# Nanobody design against a crustacean rhodanese domain

The most distinctive feature of this site is an arginine at the start of a helix, exposed enough for a binder to cover it. Around it lie small glycines, a few greasy leucines and, further along, an acidic patch. The target is a rhodanese domain-containing protein from Eucarida, the crustacean group that includes krill, crabs and shrimp. The binder is a nanobody, a single antibody domain that reaches its target mostly through three loops, the CDRs.

Everything below, structures and outcomes alike, is computed rather than measured: plausible, but not tested in the laboratory.

Target sequence: MSAITYEELSSKLKEFLVVDVRTRDEVRDSGQIPHSHVLPVQELDEALSLSPNAFQSKYGFPKLDPNNDEDNNERQLVLTCRSGRRVGIADNTVKTKGFTKHRLYLGSFLDWTEKGGPVIKPGQPFQPQQ

Starting nanobody sequence: QVQLQESGGGLVQAGGSLRLSCAASGRTSSLLTMGWFRQAPGKEREFVAAIILDFGITKYVDSVKGRFTISRDNSKNTVYLEMNSLKPEDTAVYYCGAAEYYVLVGIRLSDMNYWGQGTQVTVSS

Structure prediction before any mutation:
Amino acid sequence: MSAITYEELSSKLKEFLVVDVRTRDEVRDSGQIPHSHVLPVQELDEALSLSPNAFQSKYGFPKLDPNNDEDNNERQLVLTCRSGRRVGIADNTVKTKGFTKHRLYLGSFLDWTEKGGPVIKPGQPFQPQQ
Amino acid sequence: QVQLQESGGGLVQAGGSLRLSCAASGRTSSLLTMGWFRQAPGKEREFVAAIILDFGITKYVDSVKGRFTISRDNSKNTVYLEMNSLKPEDTAVYYCGAAEYYVLVGIRLSDMNYWGQGTQVTVSS
């Protein structure tokens, strides 16, 4: 596992599987990184115990696979939260499930917004590219 | 279970430099973030700089950017604050803080699990 910077993440955003481990209320209130998927940190351990079909049905995206990377044409997992704290918790959780190739966005949503990253929020007007 | 000891404070003229050290002892393998904070007379303790120990990623308060550098030597369980171009408004007691989790942006005092006793930095005009 390794860290990822705002610069790398923002330049290759669609090449990553970005999982936001904040609460659903936080994401609703603040918005989220474009193309990211919400999986609150408290649900992560149980979510990763679901079958792939059950996971897809509940979360709306393919179940995280510890073998996903560029070698098998799958997007690398990136963990993000608000400030980095829950990324550390999520890191520990995914390691127990065999993940070794995932990336940690330690600055998380606060860094993203501080650096002017675009934010998707339901019901918001289209925001121009920064 | 973790003890933090600051050193390197003192009296310096404006424009001068100082290097602070913070040595951690005890169960140091649990530490993920370390940082420097300062408290001027009559003011609240404020964030100065932080570093993520495993990755070397840093964050600074705007007022010290370009003048202060935080670094670490993990083999010595020590972080440093190199302070250059010092100003009288940098006068404060400087505290080392440490956390057992990652925190980089929006750091609050309550995010630290451990504190040092502080070292005085006085910048004369």
């Amino acid at each position: 596992m390794s860290a990822i910077t705002y610069e790398e993440l923002s330049s290759k955003l669609k090449e990553f599987l970005v999982v936001d481990v904040r609460t659903r209320d936080e994401v609703r209130d603040s918005g989220q990184i474009p193309h990211s998927h919400v999986l609150p940190v408290q649900e992560l351990d149980e979510a990763l115990s679901l079958s792939p079909n059950a996971f897809q049905s509940k979360y709306g995206f393919p179940k995280l696979d510890p073998n996903n990377d560029e070698d098998n044409n799958e997007r690398q997992l990136v963990l993000t939260c608000r400030s980095g704290r829950r990324v550390g918790i999520a890191d520990n959780t995914v390691k127990t499930k065999g993940f070794t190739k995932h990336r940690l966005y330690l600055g998380s949503f606060l860094d993203w917004t501080e650096k002017g990253g675009p934010v998707i929020k339901p019901g918001q007007p289209f925001q121009p590219q920064q | 279970q973790v003890q933090l000891q600051e050193s390197g404070g003192g009296l310096v003229q404006a424009g001068g430099s100082l290097r602070l050290s913070c040595a951690a002892s005890g169960r140091t393998s649990s530490l993920l973030t370390m940082g420097w904070f300062r408290q001027a007379p009559g003011k609240e303790r404020e964030f100065v700089a932080a570093i993520i120990l495993d990755f070397g990623i840093t964050k600074y308060v705007d007022s010290v950017k370009g003048r202060f550098t935080i670094s670490r030597d993990n083999s010595k369980n020590t972080v440093y604050l190199e302070m250059n171009s010092l100003k009288p408004e940098d006068t404060a007691v400087y505290y080392c803080g440490a956390a057992e989790y990652y925190v980089l942006v929006g750091i609050r005092l309550s995010d630290m699990n451990y504190w040092g006793q502080g070292t005085q930095v006085t910048v004369s005009s």

Residues are numbered sequentially along each chain as shown, not by an antibody scheme.

## The starting interface

The arginine is the target's Arg85. In the starting design, two neighbouring CDR3 residues of the nanobody attend to it. Tyr101 lies against it, while Tyr102 forms a backbone-to-backbone hydrogen bond with it and rests its side chain on the target's Gly84, Gly88 and Leu106. Nearby, the nanobody's Val105 covers the target's Leu110 and Asp111.

CDR2 handles the other side. The nanobody's Phe55 sits in a greasy area made by the target's Met1, Ser2, Ala3, Leu104 and Leu106, and its Lys59 forms a salt bridge with the target's Glu114.

Each mutant below is compared with the current lead, which at first is the starting design. The headings name the substitutions, so a reader can pause there and guess the outcome.

## F55V

Replacing Phe55 with valine in CDR2 gives a mutant that scores far below the current lead. Phe55 touches five target residues: Met1, Ser2, Ala3, Leu104 and Leu106. With valine, the model no longer settles on a reliable placement of the nanobody, so there are no new contacts to compare. Valine is still greasy but much smaller, and probably cannot cover the same area. The lead is unchanged.

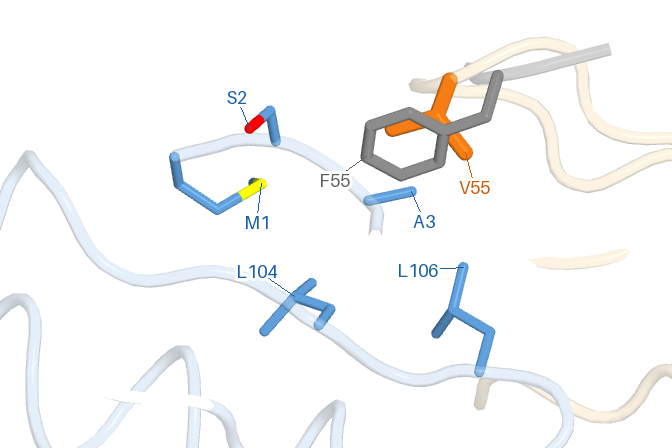
F55V in close-up, with the old side chain in gray, the new one in orange and the target's Met1, Ser2, Ala3, Leu104 and Leu106 in blue. Each close-up shows one of several predicted models, with close polar atoms joined by dashes; only those that persist from model to model count as bonds in the text.

## F55I

Isoleucine at the same CDR2 position is also predicted to be strongly deleterious. It is larger than valine, yet the model again finds no dependable arrangement of the two proteins. Greasiness alone therefore does not seem to be enough against Met1, Ala3 and the two leucines of the target. The likely missing ingredient is the broad, flat ring of phenylalanine. Phe55 stays in the lead.

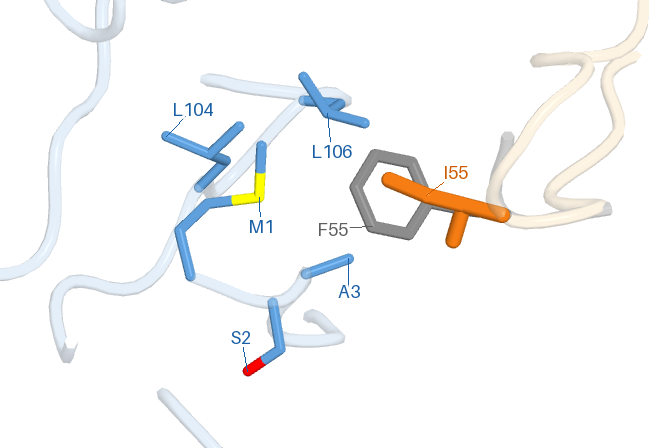
F55I in close-up, with the target's Met1, Ser2, Ala3, Leu104 and Leu106.

## Y101L/Y102K

This double mutant changes both CDR3 tyrosines, and its modelled interaction gets much weaker. In the lead, Tyr101 covers the target's Arg85, and Tyr102 rests on Gly84, Gly88 and Leu106 while its backbone bonds to Arg85. None of this can be relied on in the mutant, whose placement is uncertain. A lysine brings positive charge close to a positively charged arginine, which may well hurt, but the two substitutions come together and the result cannot be divided between them. The lead keeps both tyrosines.

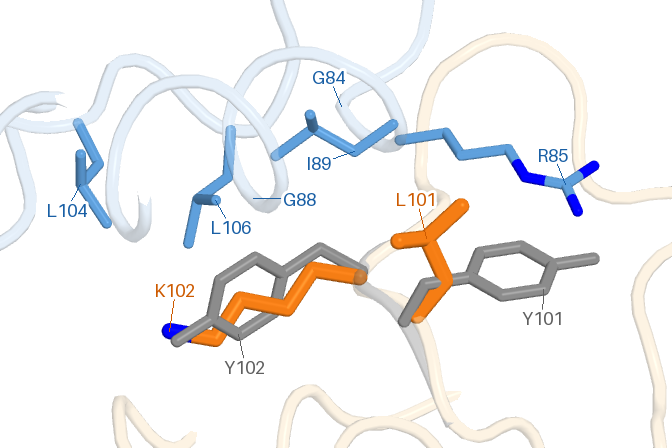
Y101L/Y102K laid onto the earlier design's pose, with the target's Gly84, Arg85, Gly88, Ile89, Leu104 and Leu106.

## Y102H/V103T

Here histidine replaces Tyr102 and threonine replaces Val103, next to each other in CDR3. The pair is expected to reduce affinity by a large margin. Tyr102 is a central contact, whereas Val103 only grazes the target's Ser83. The model loses its confident placement with both changes present. Both new side chains are more polar than a greasy contact with Leu106 would favor, which is a possible reason, though neither change is tested alone. The lead is retained as it was.

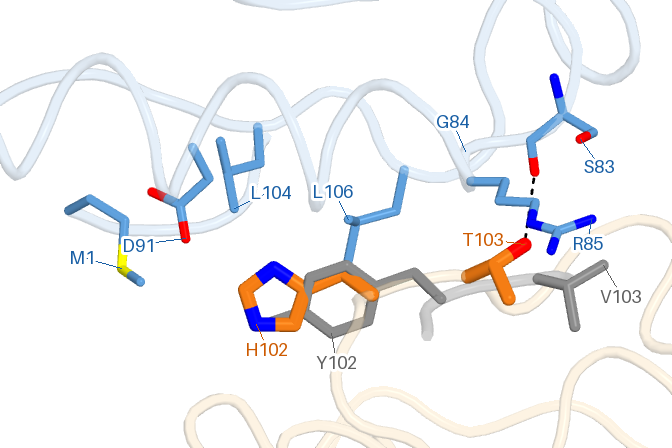
Y102H/V103T in close-up, with the target's Met1, Ser83, Gly84, Arg85, Asp91, Leu104 and Leu106.

## V105I

Isoleucine in place of Val105 in CDR3 scores below the current lead, a plain loss rather than a collapse. Val105 lies on the target's Leu110 and Asp111. Isoleucine keeps both contacts and adds Gly107, and the nanobody's Tyr101 even gains a hydrogen bond to Arg85. On contacts alone this looks like an improvement, so they do not explain the result. It is a useful warning that a longer contact list need not mean a better predicted binder. Val105 remains.

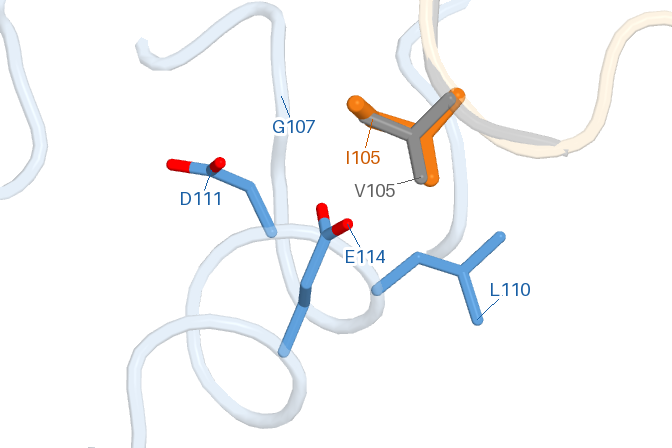
V105I in close-up, with the target's Gly107, Leu110, Asp111 and Glu114.

## L104Y/V105P

Tyrosine at 104 and proline at 105, side by side in CDR3, make a mutant that is predicted to be severely deleterious. Before the change, Leu104 has only a fringe contact with the target's Ser83, while Val105 covers Leu110 and Asp111. Afterwards, no trustworthy placement remains. Proline restricts the backbone and tyrosine adds bulk, so either could disturb the loop, and the pair does not reveal which matters more. Neither substitution is carried forward.

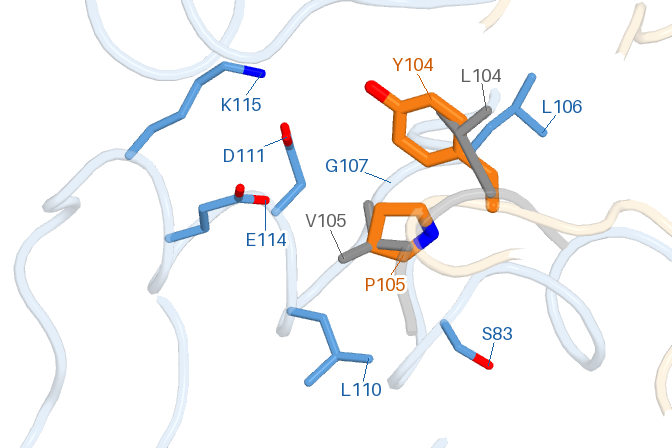
L104Y/V105P in close-up, with the target's Ser83, Leu106, Gly107, Leu110, Asp111, Glu114 and Lys115.

## I52F/F55I

This mutant places a phenylalanine at 52 and an isoleucine at 55, both in CDR2. It scores far below the current lead. Ile52 only skims the target's Leu106, whereas Phe55 is the main CDR2 contact with the target's Met1 to Ala3 stretch and the two leucines. The model cannot place the mutant with confidence. F55I is already strongly unfavorable by itself, and an aromatic ring three residues earlier evidently does not make up for it. What I52F would do alone stays unknown, and the lead does not change.

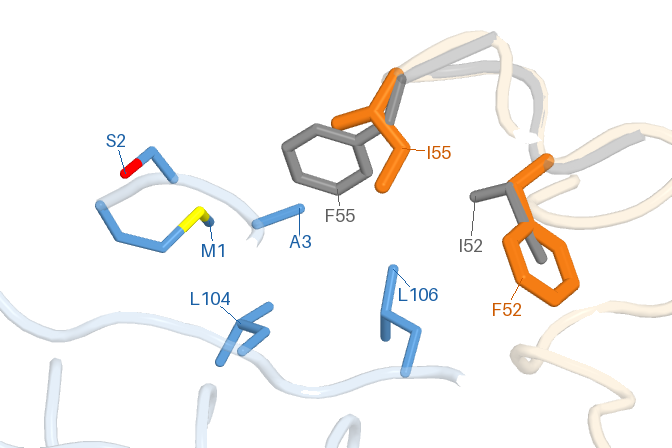
I52F/F55I laid onto the earlier design's pose, with the target's Met1, Ser2, Ala3, Leu104 and Leu106.

## Y101K

With lysine at CDR3 position 101, the modelled interaction gets weaker. Tyr101 lies over the target's Arg85; Lys101 instead brings a second positive charge close to it, and repulsion is the probable cost. The surroundings shift too. The nanobody's Val103 now touches Arg85, its Arg108 adds another like charge nearby, and its Asp111 forms a salt bridge with Arg85. Meanwhile Val105 loses its contact with the target's own Asp111. The new salt bridge does not rescue the mutant, and Tyr101 stays.

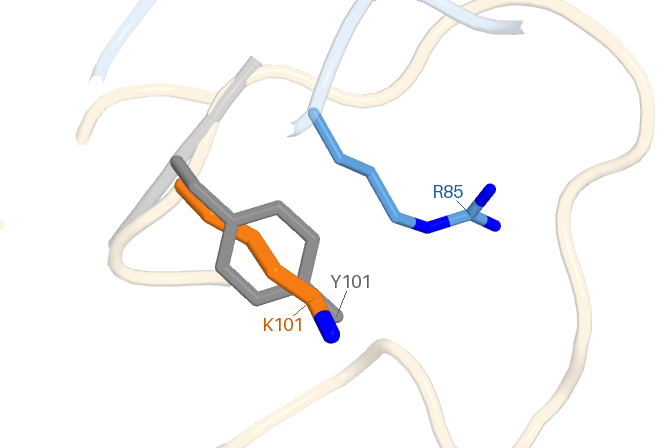
Y101K in close-up, with the target's Arg85.

## V103L

Leucine for Val103, in the middle of CDR3, is expected to reduce affinity. The valine makes slight contact with the target's Ser83; the leucine does the same and also just reaches Arg85. So small a difference does not account for the loss. The lead keeps valine.

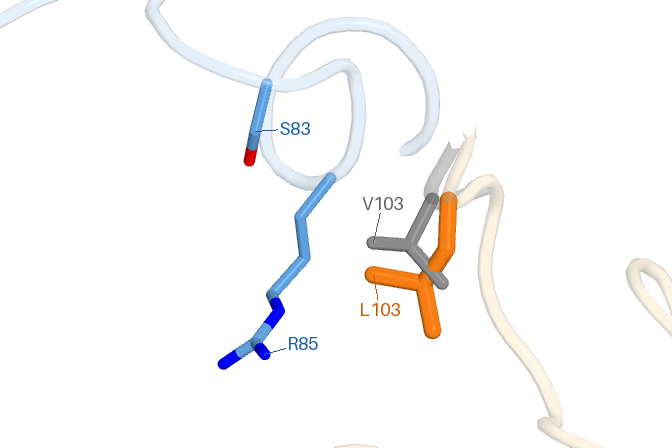
V103L in close-up, with the target's Ser83 and Arg85.

## Y102F/V105A

Phenylalanine at 102 and alanine at 105 shrink two CDR3 contact residues slightly, and together they are predicted to be deleterious. Phe102 keeps the backbone hydrogen bond with the target's Arg85 and still rests on Gly88 and Leu106, but no longer on Gly84. Ala105 holds on to Leu110 and Asp111 and adds Gly107. Elsewhere, the nanobody's Leu104 gains a backbone-to-backbone hydrogen bond with Ser83, while its Asp62 comes close to the like-charged Glu114. That last approach may contribute to the loss, but the two substitutions cannot be separated. Tyr102 and Val105 both stay.

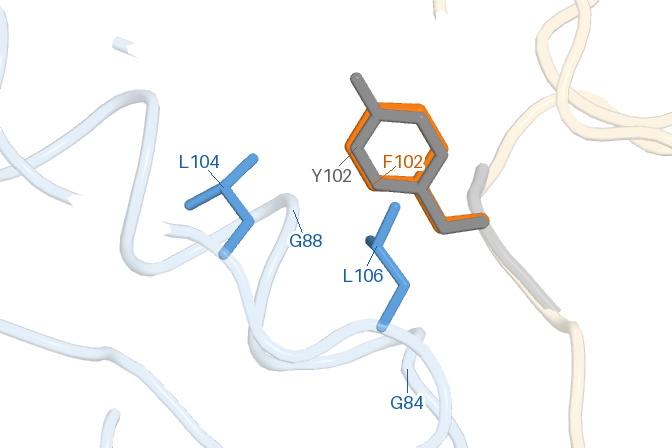
Y102F in close-up, with the target's Gly84, Gly88, Leu104 and Leu106.

## I52K/Y101L

Lysine at 52 in CDR2 and leucine at 101 in CDR3 give a mutant that falls far below the current lead. Ile52 sits at the edge of the target's Leu106, and Tyr101 covers Arg85. Once both are replaced, the model offers no reliable placement. A charged lysine is a poor partner for a leucine, and leucine has no aromatic ring to offer Arg85, so both changes are plausible culprits. The lead is kept.

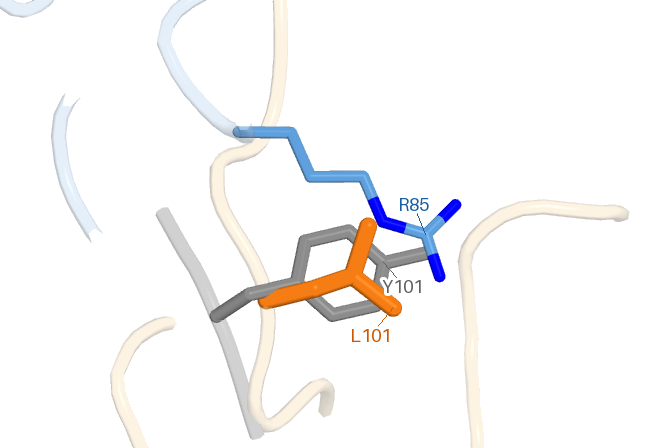
Y101L laid onto the earlier design's pose, with the target's Arg85.

## L104M

Methionine in place of Leu104 in CDR3 is predicted to be strongly deleterious. The size of the drop is surprising, because Leu104 makes only marginal contact with the target's Ser83 and methionine is also greasy and of similar size. The confident placement nevertheless disappears. The contacts do not say why; an effect on the shape of the loop is possible but not shown. Leu104 remains.

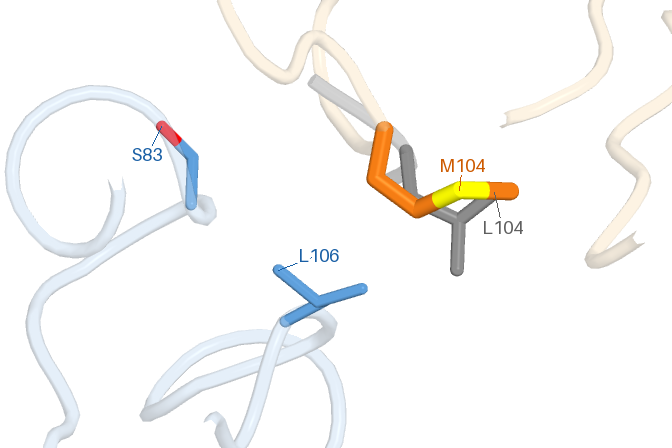
L104M in close-up, with the target's Ser83 and Leu106.

## Y101W

Tryptophan for Tyr101 in CDR3 scores above the current lead. The contact is the same in kind before and after: an aromatic side chain lying against the target's Arg85. Tryptophan offers a larger aromatic surface, and such surfaces sit well against a positive charge, which probably explains the gain. Y101W becomes part of the current lead.

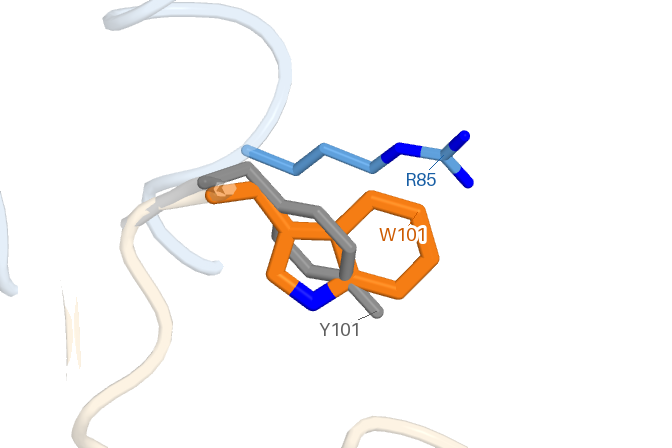
Y101W in close-up, with the target's Arg85.

## N113Q

Glutamine replaces Asn113 near the end of CDR3, in the lead that already carries Trp101. The mutant is predicted to be beneficial. Neither the old residue nor the new one has a lasting contact with the target, and the two differ only in length, so the interface offers no explanation. The lead now carries Y101W and N113Q.

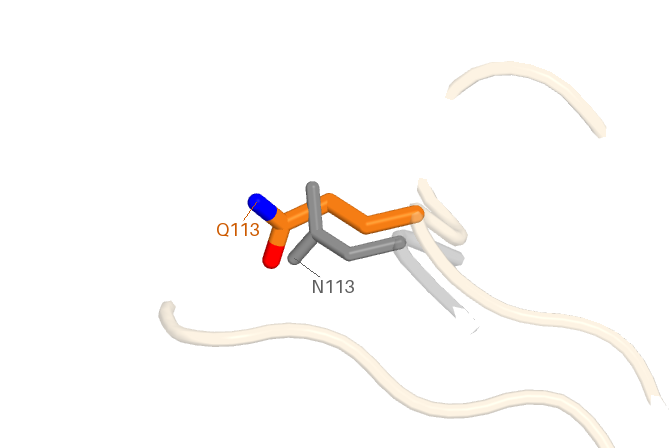
N113Q in close-up, with no target residue close enough to be drawn.

## D54N/W101F

Two substitutions arrive together: asparagine for Asp54 in CDR2, and phenylalanine for Trp101 in CDR3. The pair is expected to enhance affinity. Residue 54 has no steady contact with the target in either form, though the change removes a negative charge. Phe101 lies against the target's Arg85, as Trp101 does, so the aromatic contact survives with a smaller ring. Which change brings the gain is not known. Both enter the lead, which now has Asn54, Phe101 and Gln113.

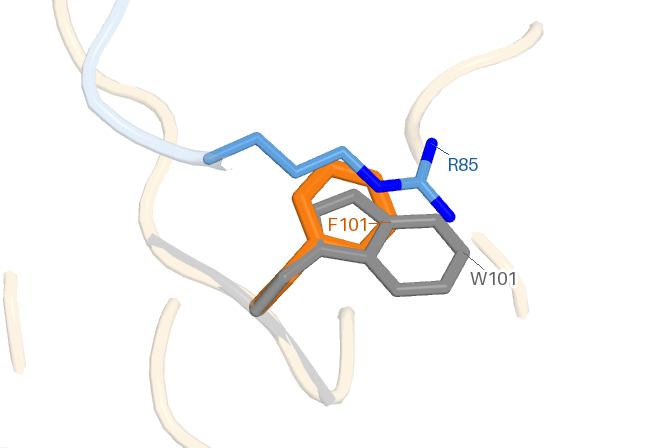
W101F in close-up, with the target's Arg85.

## F101I

Isoleucine for Phe101 in CDR3 makes the modelled interaction much weaker. Ile101 still touches the target's Arg85, and the nanobody's Asp111 gains a salt bridge with that arginine. Against this, the nanobody's Arg108 brings a like charge close to it, and Tyr102 loses its contact with Gly84. The loss of the aromatic ring is the likeliest root of the problem, since tyrosine, tryptophan and phenylalanine all do better here. The lead keeps Phe101.

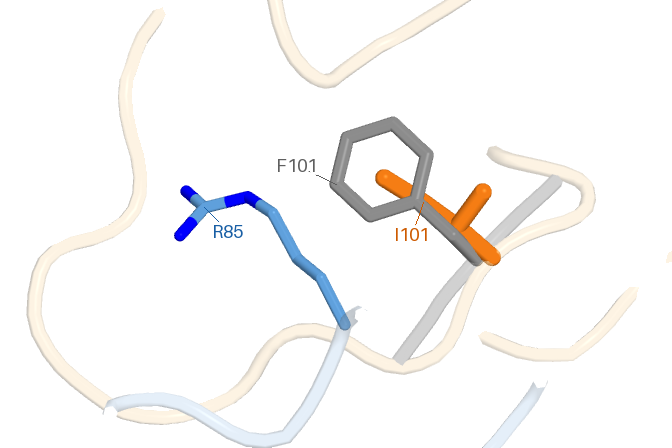
F101I in close-up, with the target's Arg85.

## The final design

The best design overall is the starting nanobody with D54N, Y101F and N113Q. It scores far above the start, and its modelled interface is confident. The contact map is nearly the original one: Phe55, Lys59, Tyr102 and Val105 keep their roles, and Phe101 takes over from Tyr101 against the target's Arg85.

Final nanobody sequence: QVQLQESGGGLVQAGGSLRLSCAASGRTSSLLTMGWFRQAPGKEREFVAAIILNFGITKYVDSVKGRFTISRDNSKNTVYLEMNSLKPEDTAVYYCGAAEFYVLVGIRLSDMQYWGQGTQVTVSS

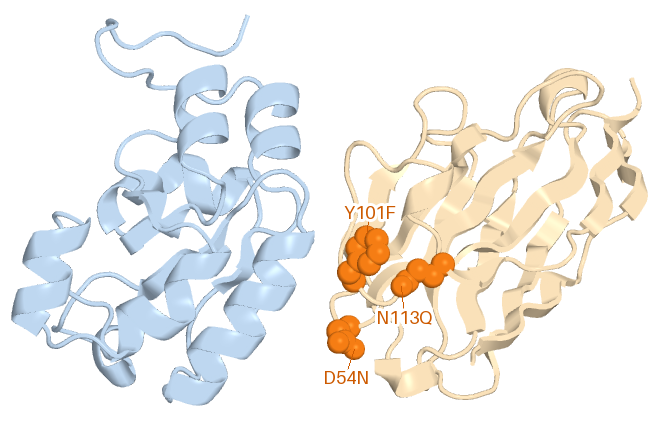
The whole final complex, with the target in pale blue, the nanobody in pale orange and the side chains that differ from the start as orange spheres.

## What this target wants from a binder

The predictions favor an aromatic side chain at nanobody position 101, over the target's Arg85. Phenylalanine and tryptophan both appear in improved designs, though phenylalanine's edge over tryptophan is uncertain because it arrives with D54N. Lysine and isoleucine are unfavorable there, and leucine appears only in failing pairs.

At position 55 they favor phenylalanine, facing the target's Met1, Ser2, Ala3, Leu104 and Leu106. Valine and isoleucine, though greasy, both cost a great deal.

Tyrosine at 102 looks well suited to Gly84, Gly88 and Leu106, but every alternative is tried alongside another change, so this is a cautious preference. Valine at 105 is favored over isoleucine against Leu110 and Asp111, while alanine and proline are seen only in pairs. Lys59, never varied, offers a sensible charge match to Glu114.

Light contact does not mean freedom to change: leucine at 103 and methionine at 104 both do worse. Conversely, N113Q helps without touching the target. The predictions therefore favor keeping the aromatic anchors, avoiding extra positive charge near Arg85, and judging a substitution by more than the number of contacts it makes.